# Designing a minibinder for a TIGR02444 family protein

The target, a TIGR02444 family protein from Psychrosphaera, offers a largely helical surface where hydrophobic side chains lie among charges of both signs. A binder has to cover the oily patches without stranding a charged group away from water or a partner.

Target sequence, possibly one domain of the protein: MNIITLSAFWQFSLTLYKNDLVQSTLLTWQNDVNANVNLVLLCAMLNQKKIALTQSQIMTLHKKVSDFSNQYTKPLRALRHRYKEDMDSIEGYPAIRQKLLDAELIFEQQEQSLLLAILTQLLAEQTEHMPPEFHDNLNLYQNGLTKTKSSAIDFNIGHMVKLTDLNQYLV

Starting design, a 78-residue minibinder: DLDLALALLLADQIFQARVLALRRDGVDDPDSPSGVEIFKHAAAEVLRARGEPTDYSLDEYAELFRRFRRAFLGEDDQ

Co-folded model of the target and the binder:
């Protein structure tokens, strides 16, 4: 059963991302803990819909989307940044820059499409009726990302805005 | 006239996604295109794909941007 369409997921993402505190939280978790922003947004959307995943399911999503992002999305973003550094020496810079930005945005949508495909498969493979105890998917992802036990990582997380704080911005 | 409104809705979706991506980078670059320039590029792409004129001035694109947002998003025209 397809519970979430790509269009709905993309629109939810754009709406939530307009909030400056959401943007800064997502950027911090992406850069400091290697969170995938699209997966954070999916976890938020699933919380809004009261659909709970297990930590194992969330980390499966993380691995799969991170492999795609590391291979395609991040290298393309890095290329766009590199291209900007040379803009004064490049005739036609604005046109190619827009193409690179558009391609990056398409890869972000592909990440969301990949996540939805895997989510559908994971939900179809659930054969047991679990009691309807809602587990906060943002909390589970946050915990899965931070289970590395270095003291420096623990200190940084203690100063970061929690992913679960994003629940405040859900309608 | 309805077809133009639908084209501008698509252009706004492209514009918002481009603005979000730029803000996600955390770059406040004084050489970056303004919001009107970003909208111009998005609108020109949609209009060109529909076979419509794209040779409006930047001021004309700015007015299209303001009129569209007022008409369809309920934003102030100030």

All structures and outcomes here are computed predictions about the interface, not measurements.

## Trial 1: A21V and P33E

Binder A21, in helix 2, becomes valine, and P33, in helix 3, becomes glutamate. The starting design has no reliably modelled position on the target, so neither has known contacts. If we introduce both, does binding go down?

Prediction: Yes, it drops. The variant cannot be placed reliably either, so the comparison is uncertain and neither substitution can be singled out. The starting design stays.

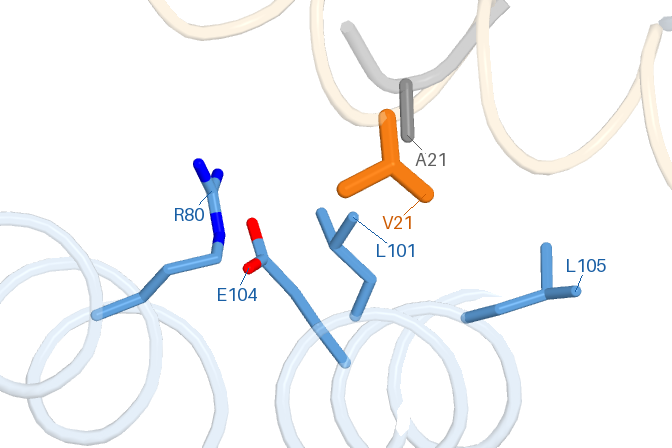
Binder A21V with target R80, L101, E104 and L105; close-ups show the old side chain gray, the new one orange and target residues blue. Only one of the repeated predictions is pictured each time, with dashes for its possible hydrogen bonds; the description keeps to bonds found in a majority of the models.

## Trial 2: R18H

Binder R18, in helix 2 and without established contacts, becomes the shorter, mostly neutral histidine. Does this compromise binding relative to the starting design?

Prediction: Yes, it does. With both placements uncertain, no contact can explain the decline. Arginine stays.

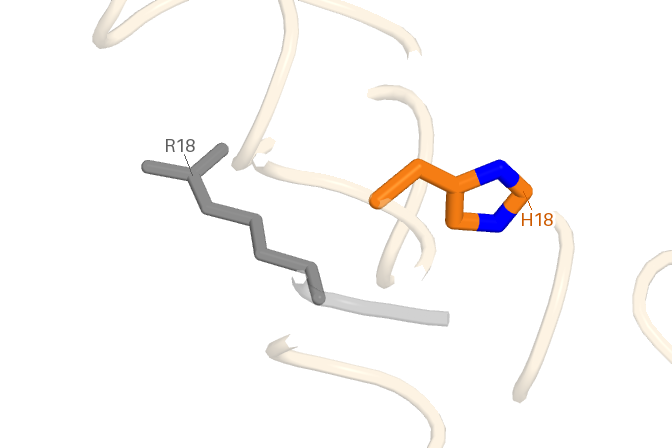
Binder R18H, with the old binder overlaid on the new pose and no target residue near enough to draw.

## Trial 3: D25A

Binder D25, in helix 2 and also without known partners, trades its carboxylate for a methyl group. What is the effect on binding?

Prediction: Negative. The complex remains poorly defined, so this is only tentative support for aspartate, which is retained.

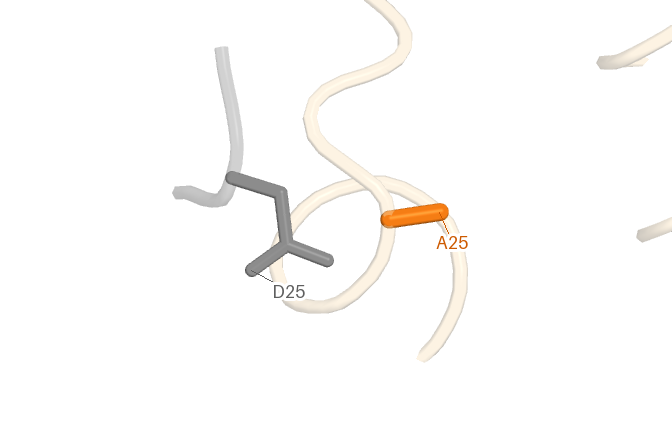
Binder D25A, with the old binder overlaid on the new pose and no target residue within drawing range.

## Trial 4: R23K

Binder R23, in helix 2, becomes lysine, keeping its positive charge. What the arginine touches is unknown. Keep or toss?

Prediction: Toss; binding worsens. Lysine offers fewer hydrogen-bond donors, but without a trustworthy complex we cannot tell whether that matters.

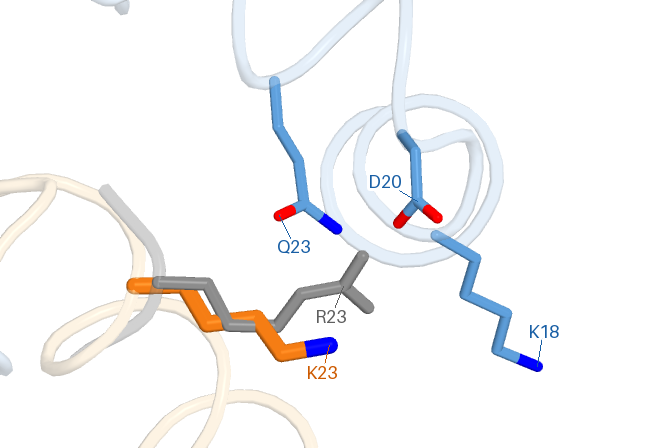
Binder R23K with target K18, D20 and Q23.

## Trial 5: A17W and D25T

In binder helix 2, A17 becomes a bulky tryptophan and D25 a neutral threonine. Neither original residue has established contacts. How is binding affected?

Prediction: Negatively. The docking is still doubtful, and the two effects cannot be separated. Neither substitution is kept.

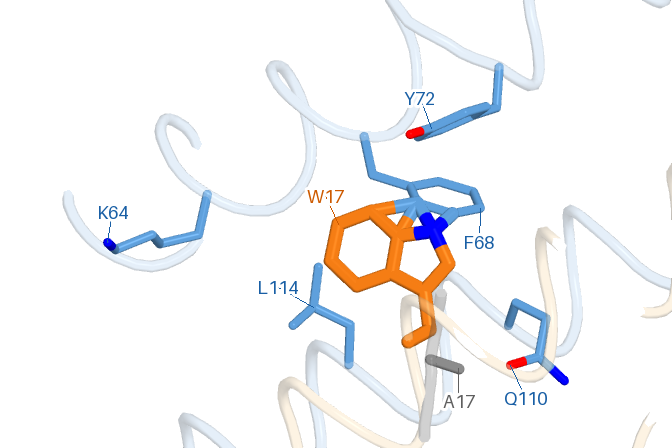
Binder A17W with target K64, F68, Y72, Q110 and L114, the old binder overlaid on the new pose.

## Trial 6: Q13P

Binder Q13, in helix 2 and with no known partner, becomes proline. How would this change the interaction with the target?

Prediction: It would strengthen it greatly. The binder now has a well-defined position, and the backbone of P13 hydrogen-bonds to target W10. Proline restricts backbone rotation and often suits the start of a helix, so it may shape this segment to fit the target. This variant becomes the best design so far.

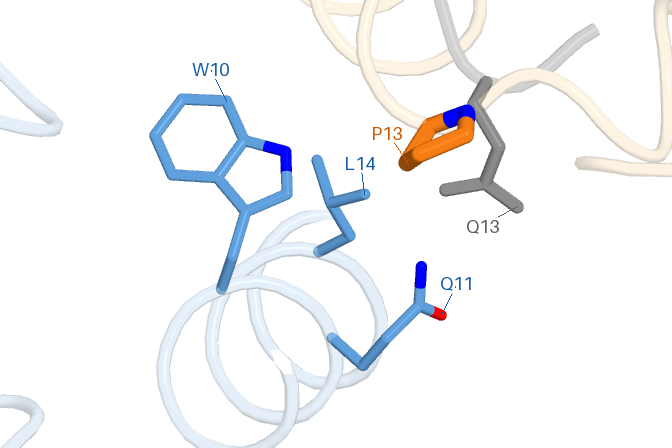
Binder Q13P with target W10, Q11 and L14.

## Trial 7: V27L

Binder V27, in the loop after helix 2, only grazes target K84 and R97. If we lengthen it to leucine, does binding go down?

Prediction: No, it goes up. L27 rests against target K84, M87 and R97. Lysine and arginine have hydrocarbon stems beneath their charged tips, and leucine probably reaches the oily surface they form with methionine better than valine does. V27L is carried forward.

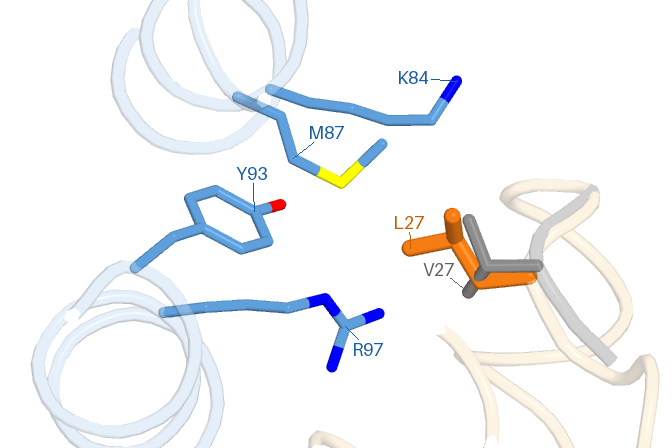
Binder V27L with target K84, M87, Y93 and R97.

## Trial 8: A17T and D25W

Binder A17 nestles against target W10 and L105. Binder D25 forms salt bridges with target R80 and R97, and meets K84 through packing and a backbone hydrogen bond. Does replacing them with threonine and tryptophan compromise binding relative to the best design so far?

Prediction: Yes, severely. The binder no longer docks convincingly. Threonine might crowd a snug hydrophobic spot, and tryptophan cannot offset the arginines' charge, but either or both could be responsible. The pair is discarded.

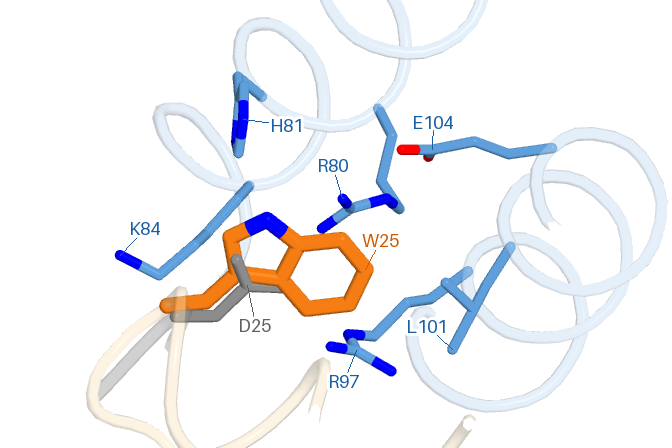
Binder D25W with target R80, H81, K84, R97, L101 and E104, the variant overlaid on the earlier design's pose.

## Trial 9: I14M

Binder I14, in helix 2, leans on target W10. It becomes the unbranched, more flexible methionine. What is the effect on binding?

Prediction: Neutral. M14 lies against target L105 instead, apparently exchanging one hydrophobic contact for another of similar worth. Isoleucine stays.

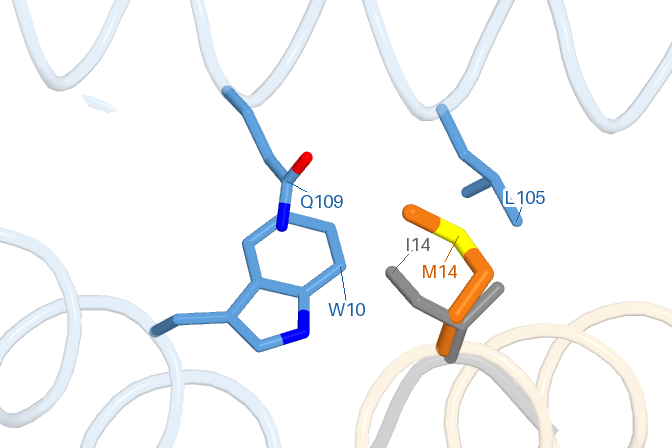
Binder I14M with target W10, L105 and Q109.

## Trial 10: L27S

Binder L27, the loop residue covering target K84, M87 and R97, becomes a small, polar serine. Keep or toss?

Prediction: Toss; binding worsens sharply. S27 hydrogen-bonds to target K84 but gives up leucine's packing. Binder P13 also loses its bond to target W10, and binder D25 its packing on K84.

Binder R23 gains a hydrogen bond to the target K18 backbone, and binder R24 a salt bridge to target E104, without making up the loss. The order of leucine, valine and serine suggests that position 27 needs hydrophobic reach.

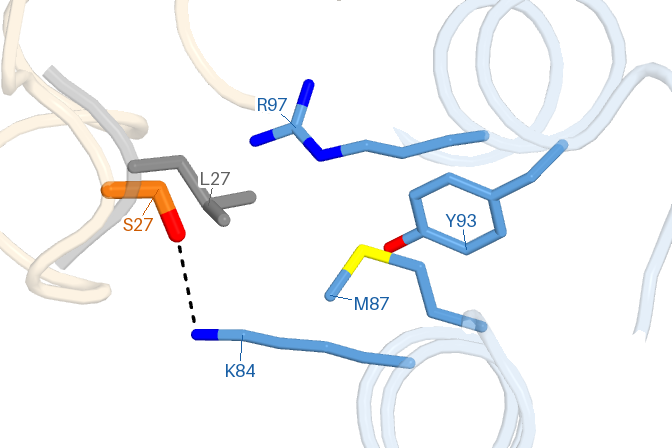
Binder L27S with target K84, M87, Y93 and R97.

## Trial 11: P13L and E37M

Binder P13, whose backbone bonds to target W10, becomes leucine. Binder E37, in helix 3 and just brushing target P94, becomes methionine. How is binding affected?

Prediction: Very negatively. L13 contacts target W10 and L14, and M37 settles on P94, but the backbone bond at position 13 disappears. Binder L27 also loses its packing with target R97, and binder E45 its hydrogen bond to Q98. Removing proline may shift the whole binder, though methionine's share is unknown. Both are dropped.

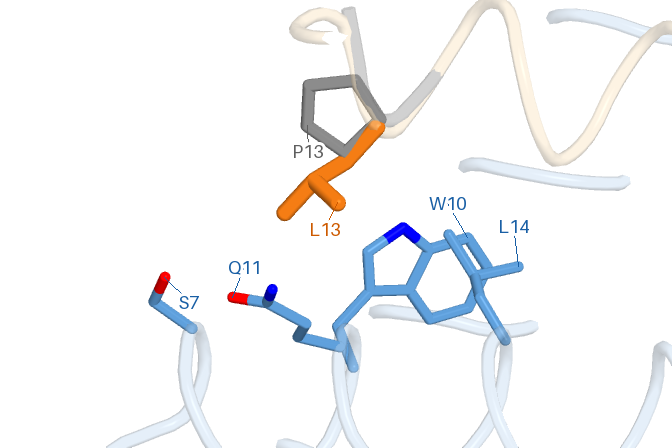
Binder P13L with target S7, W10, Q11 and L14.

## Trial 12: R18Q

Binder R18 lies along target L101 and forms a salt bridge with D102. How would a neutral glutamine change the interaction?

Prediction: It would weaken it. Q18 hydrogen-bonds to target Q98 and D102 and packs with L101 and L105, while binder L20 gains contact with target K18. These additions apparently do not replace the charge pairing, a reading consistent with the less certain histidine result. Arginine stays.

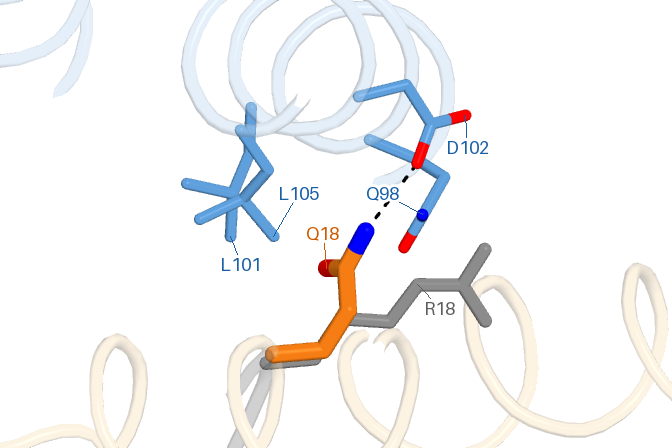
Binder R18Q with target Q98, L101, D102 and L105.

## Trial 13: L22Q and F72Y

Binder L22, in helix 2, has only a glancing contact with target R97. Binder F72, in helix 4, presses on target K18 and bonds to it through the backbone. If they become glutamine and tyrosine, does binding go down?

Prediction: No, it goes up. Q22 and Y72 keep their predecessors' contacts, and binder L20 now packs against target K18. Greater polarity may suit these positions, but the contacts explain little, and neither substitution can be credited alone. Both join the best design so far.

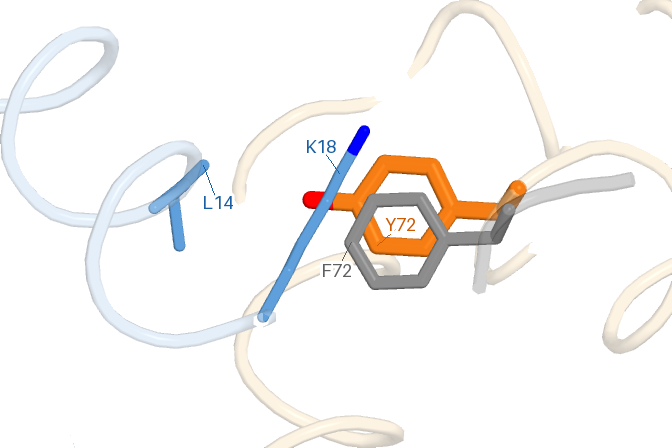
Binder F72Y with target L14 and K18.

## Trial 14: D25T

Binder D25 pairs with target R80 and R97, while packing against K84 and bonding to it through the backbone. Does threonine here, with no other substitution, compromise binding?

Prediction: Yes, severely. T25 keeps only the backbone bond, and binder L27 loses its packing with target K84. Binder R23 gains a hydrogen bond to the target K18 backbone. The likely cost is the missing negative charge among basic residues, which fits the declines seen in variants carrying alanine or tryptophan here. Aspartate stays.

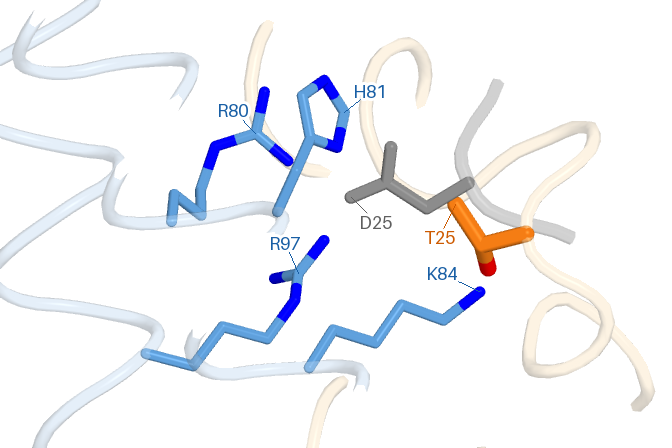
Binder D25T with target R80, H81, K84 and R97.

## Trial 15: P13I

In the best design so far, binder P13 only skims target W10, Q11 and L14. It becomes isoleucine. What is the effect on binding?

Prediction: Strongly negative. The binder can no longer be placed reliably. Glutamine, leucine and isoleucine all accompany much poorer predictions, so proline probably contributes backbone shape more than contact area. It is retained.

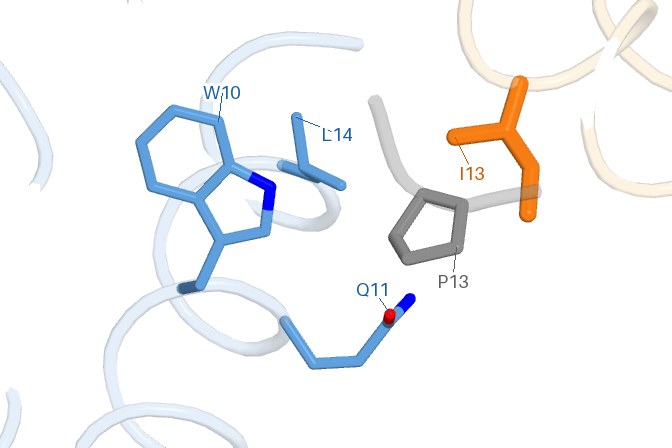
Binder P13I with target W10, Q11 and L14, the variant overlaid on the earlier design's pose.

## Trial 16: S34Q

Binder S34, in helix 3, makes slight contact with target M87. It becomes the longer glutamine. Keep or toss?

Prediction: Either; binding is about the same. Q34 only brushes target M87, D88 and Y93, and binder L73 loses its packing with target K18. Position 34 seems too peripheral for the extra length to matter. Serine stays.

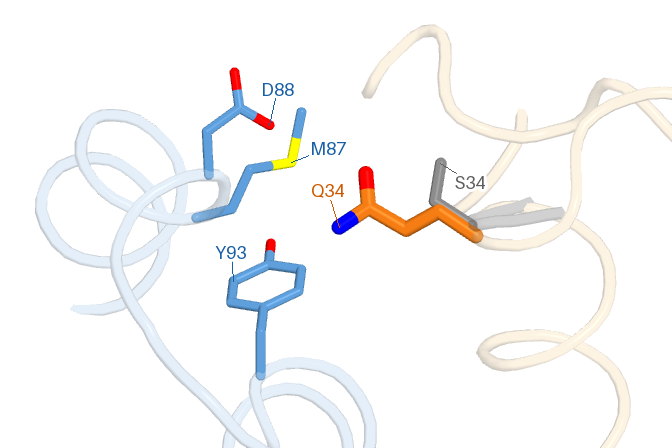
Binder S34Q with target M87, D88 and Y93.

## Trial 17: E45D

Binder E45, in helix 3, hydrogen-bonds to target Q98 but sits near the similarly charged D102. How is binding affected by shortening it to aspartate?

Prediction: It isn't, really. D45 loses the hydrogen bond and remains close to target D102, suggesting that the bond contributes little. Glutamate stays.

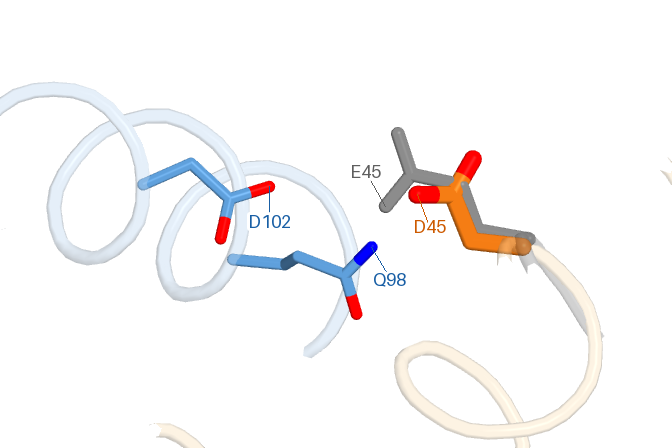
Binder E45D with target Q98 and D102.

## The resulting design

The best design overall comes from trial 13 and carries Q13P, L22Q, V27L and F72Y. It has a confidently modelled interface and is predicted to bind far better than the start.

Final sequence: DLDLALALLLADPIFQARVLAQRRDGLDDPDSPSGVEIFKHAAAEVLRARGEPTDYSLDEYAELFRRFRRAYLGEDDQ

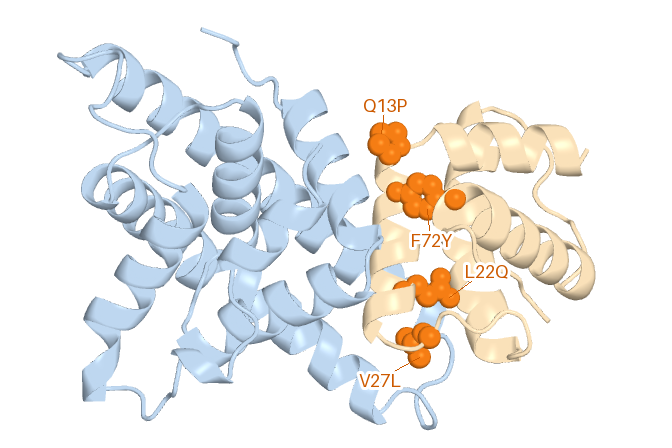
The whole final complex, with the target pale blue, the binder pale orange and side chains that differ from the start as orange spheres.

## What this target wants

The predictions favor an interface built around binder helix 2 and the following loop. They call for proline at position 13, arginine at 18 against target L101 and D102, aspartate at 25 facing target R80 and R97, and a leucine-sized hydrophobic side chain at 27 against target K84 and M87.

Binder position 14 accepts isoleucine or methionine, while A17 and A21 fit against the target patch of W10, L101 and L105, though neither alanine was tested alone. In helix 3, binder I38, H41 and A42 meet the target stretch from P94 to Q98, and positions 34 and 45 tolerate the polar alternatives tried. Binder L20, Y72 and L73 gather around target K18, with Y72 favored as a pair with Q22.

The predictions argue against replacing the binder's proline at 13, neutralizing 18 or 25, or making 27 small and polar. In these models, new hydrogen bonds do not repay the loss of a well-placed salt bridge or hydrophobic contact.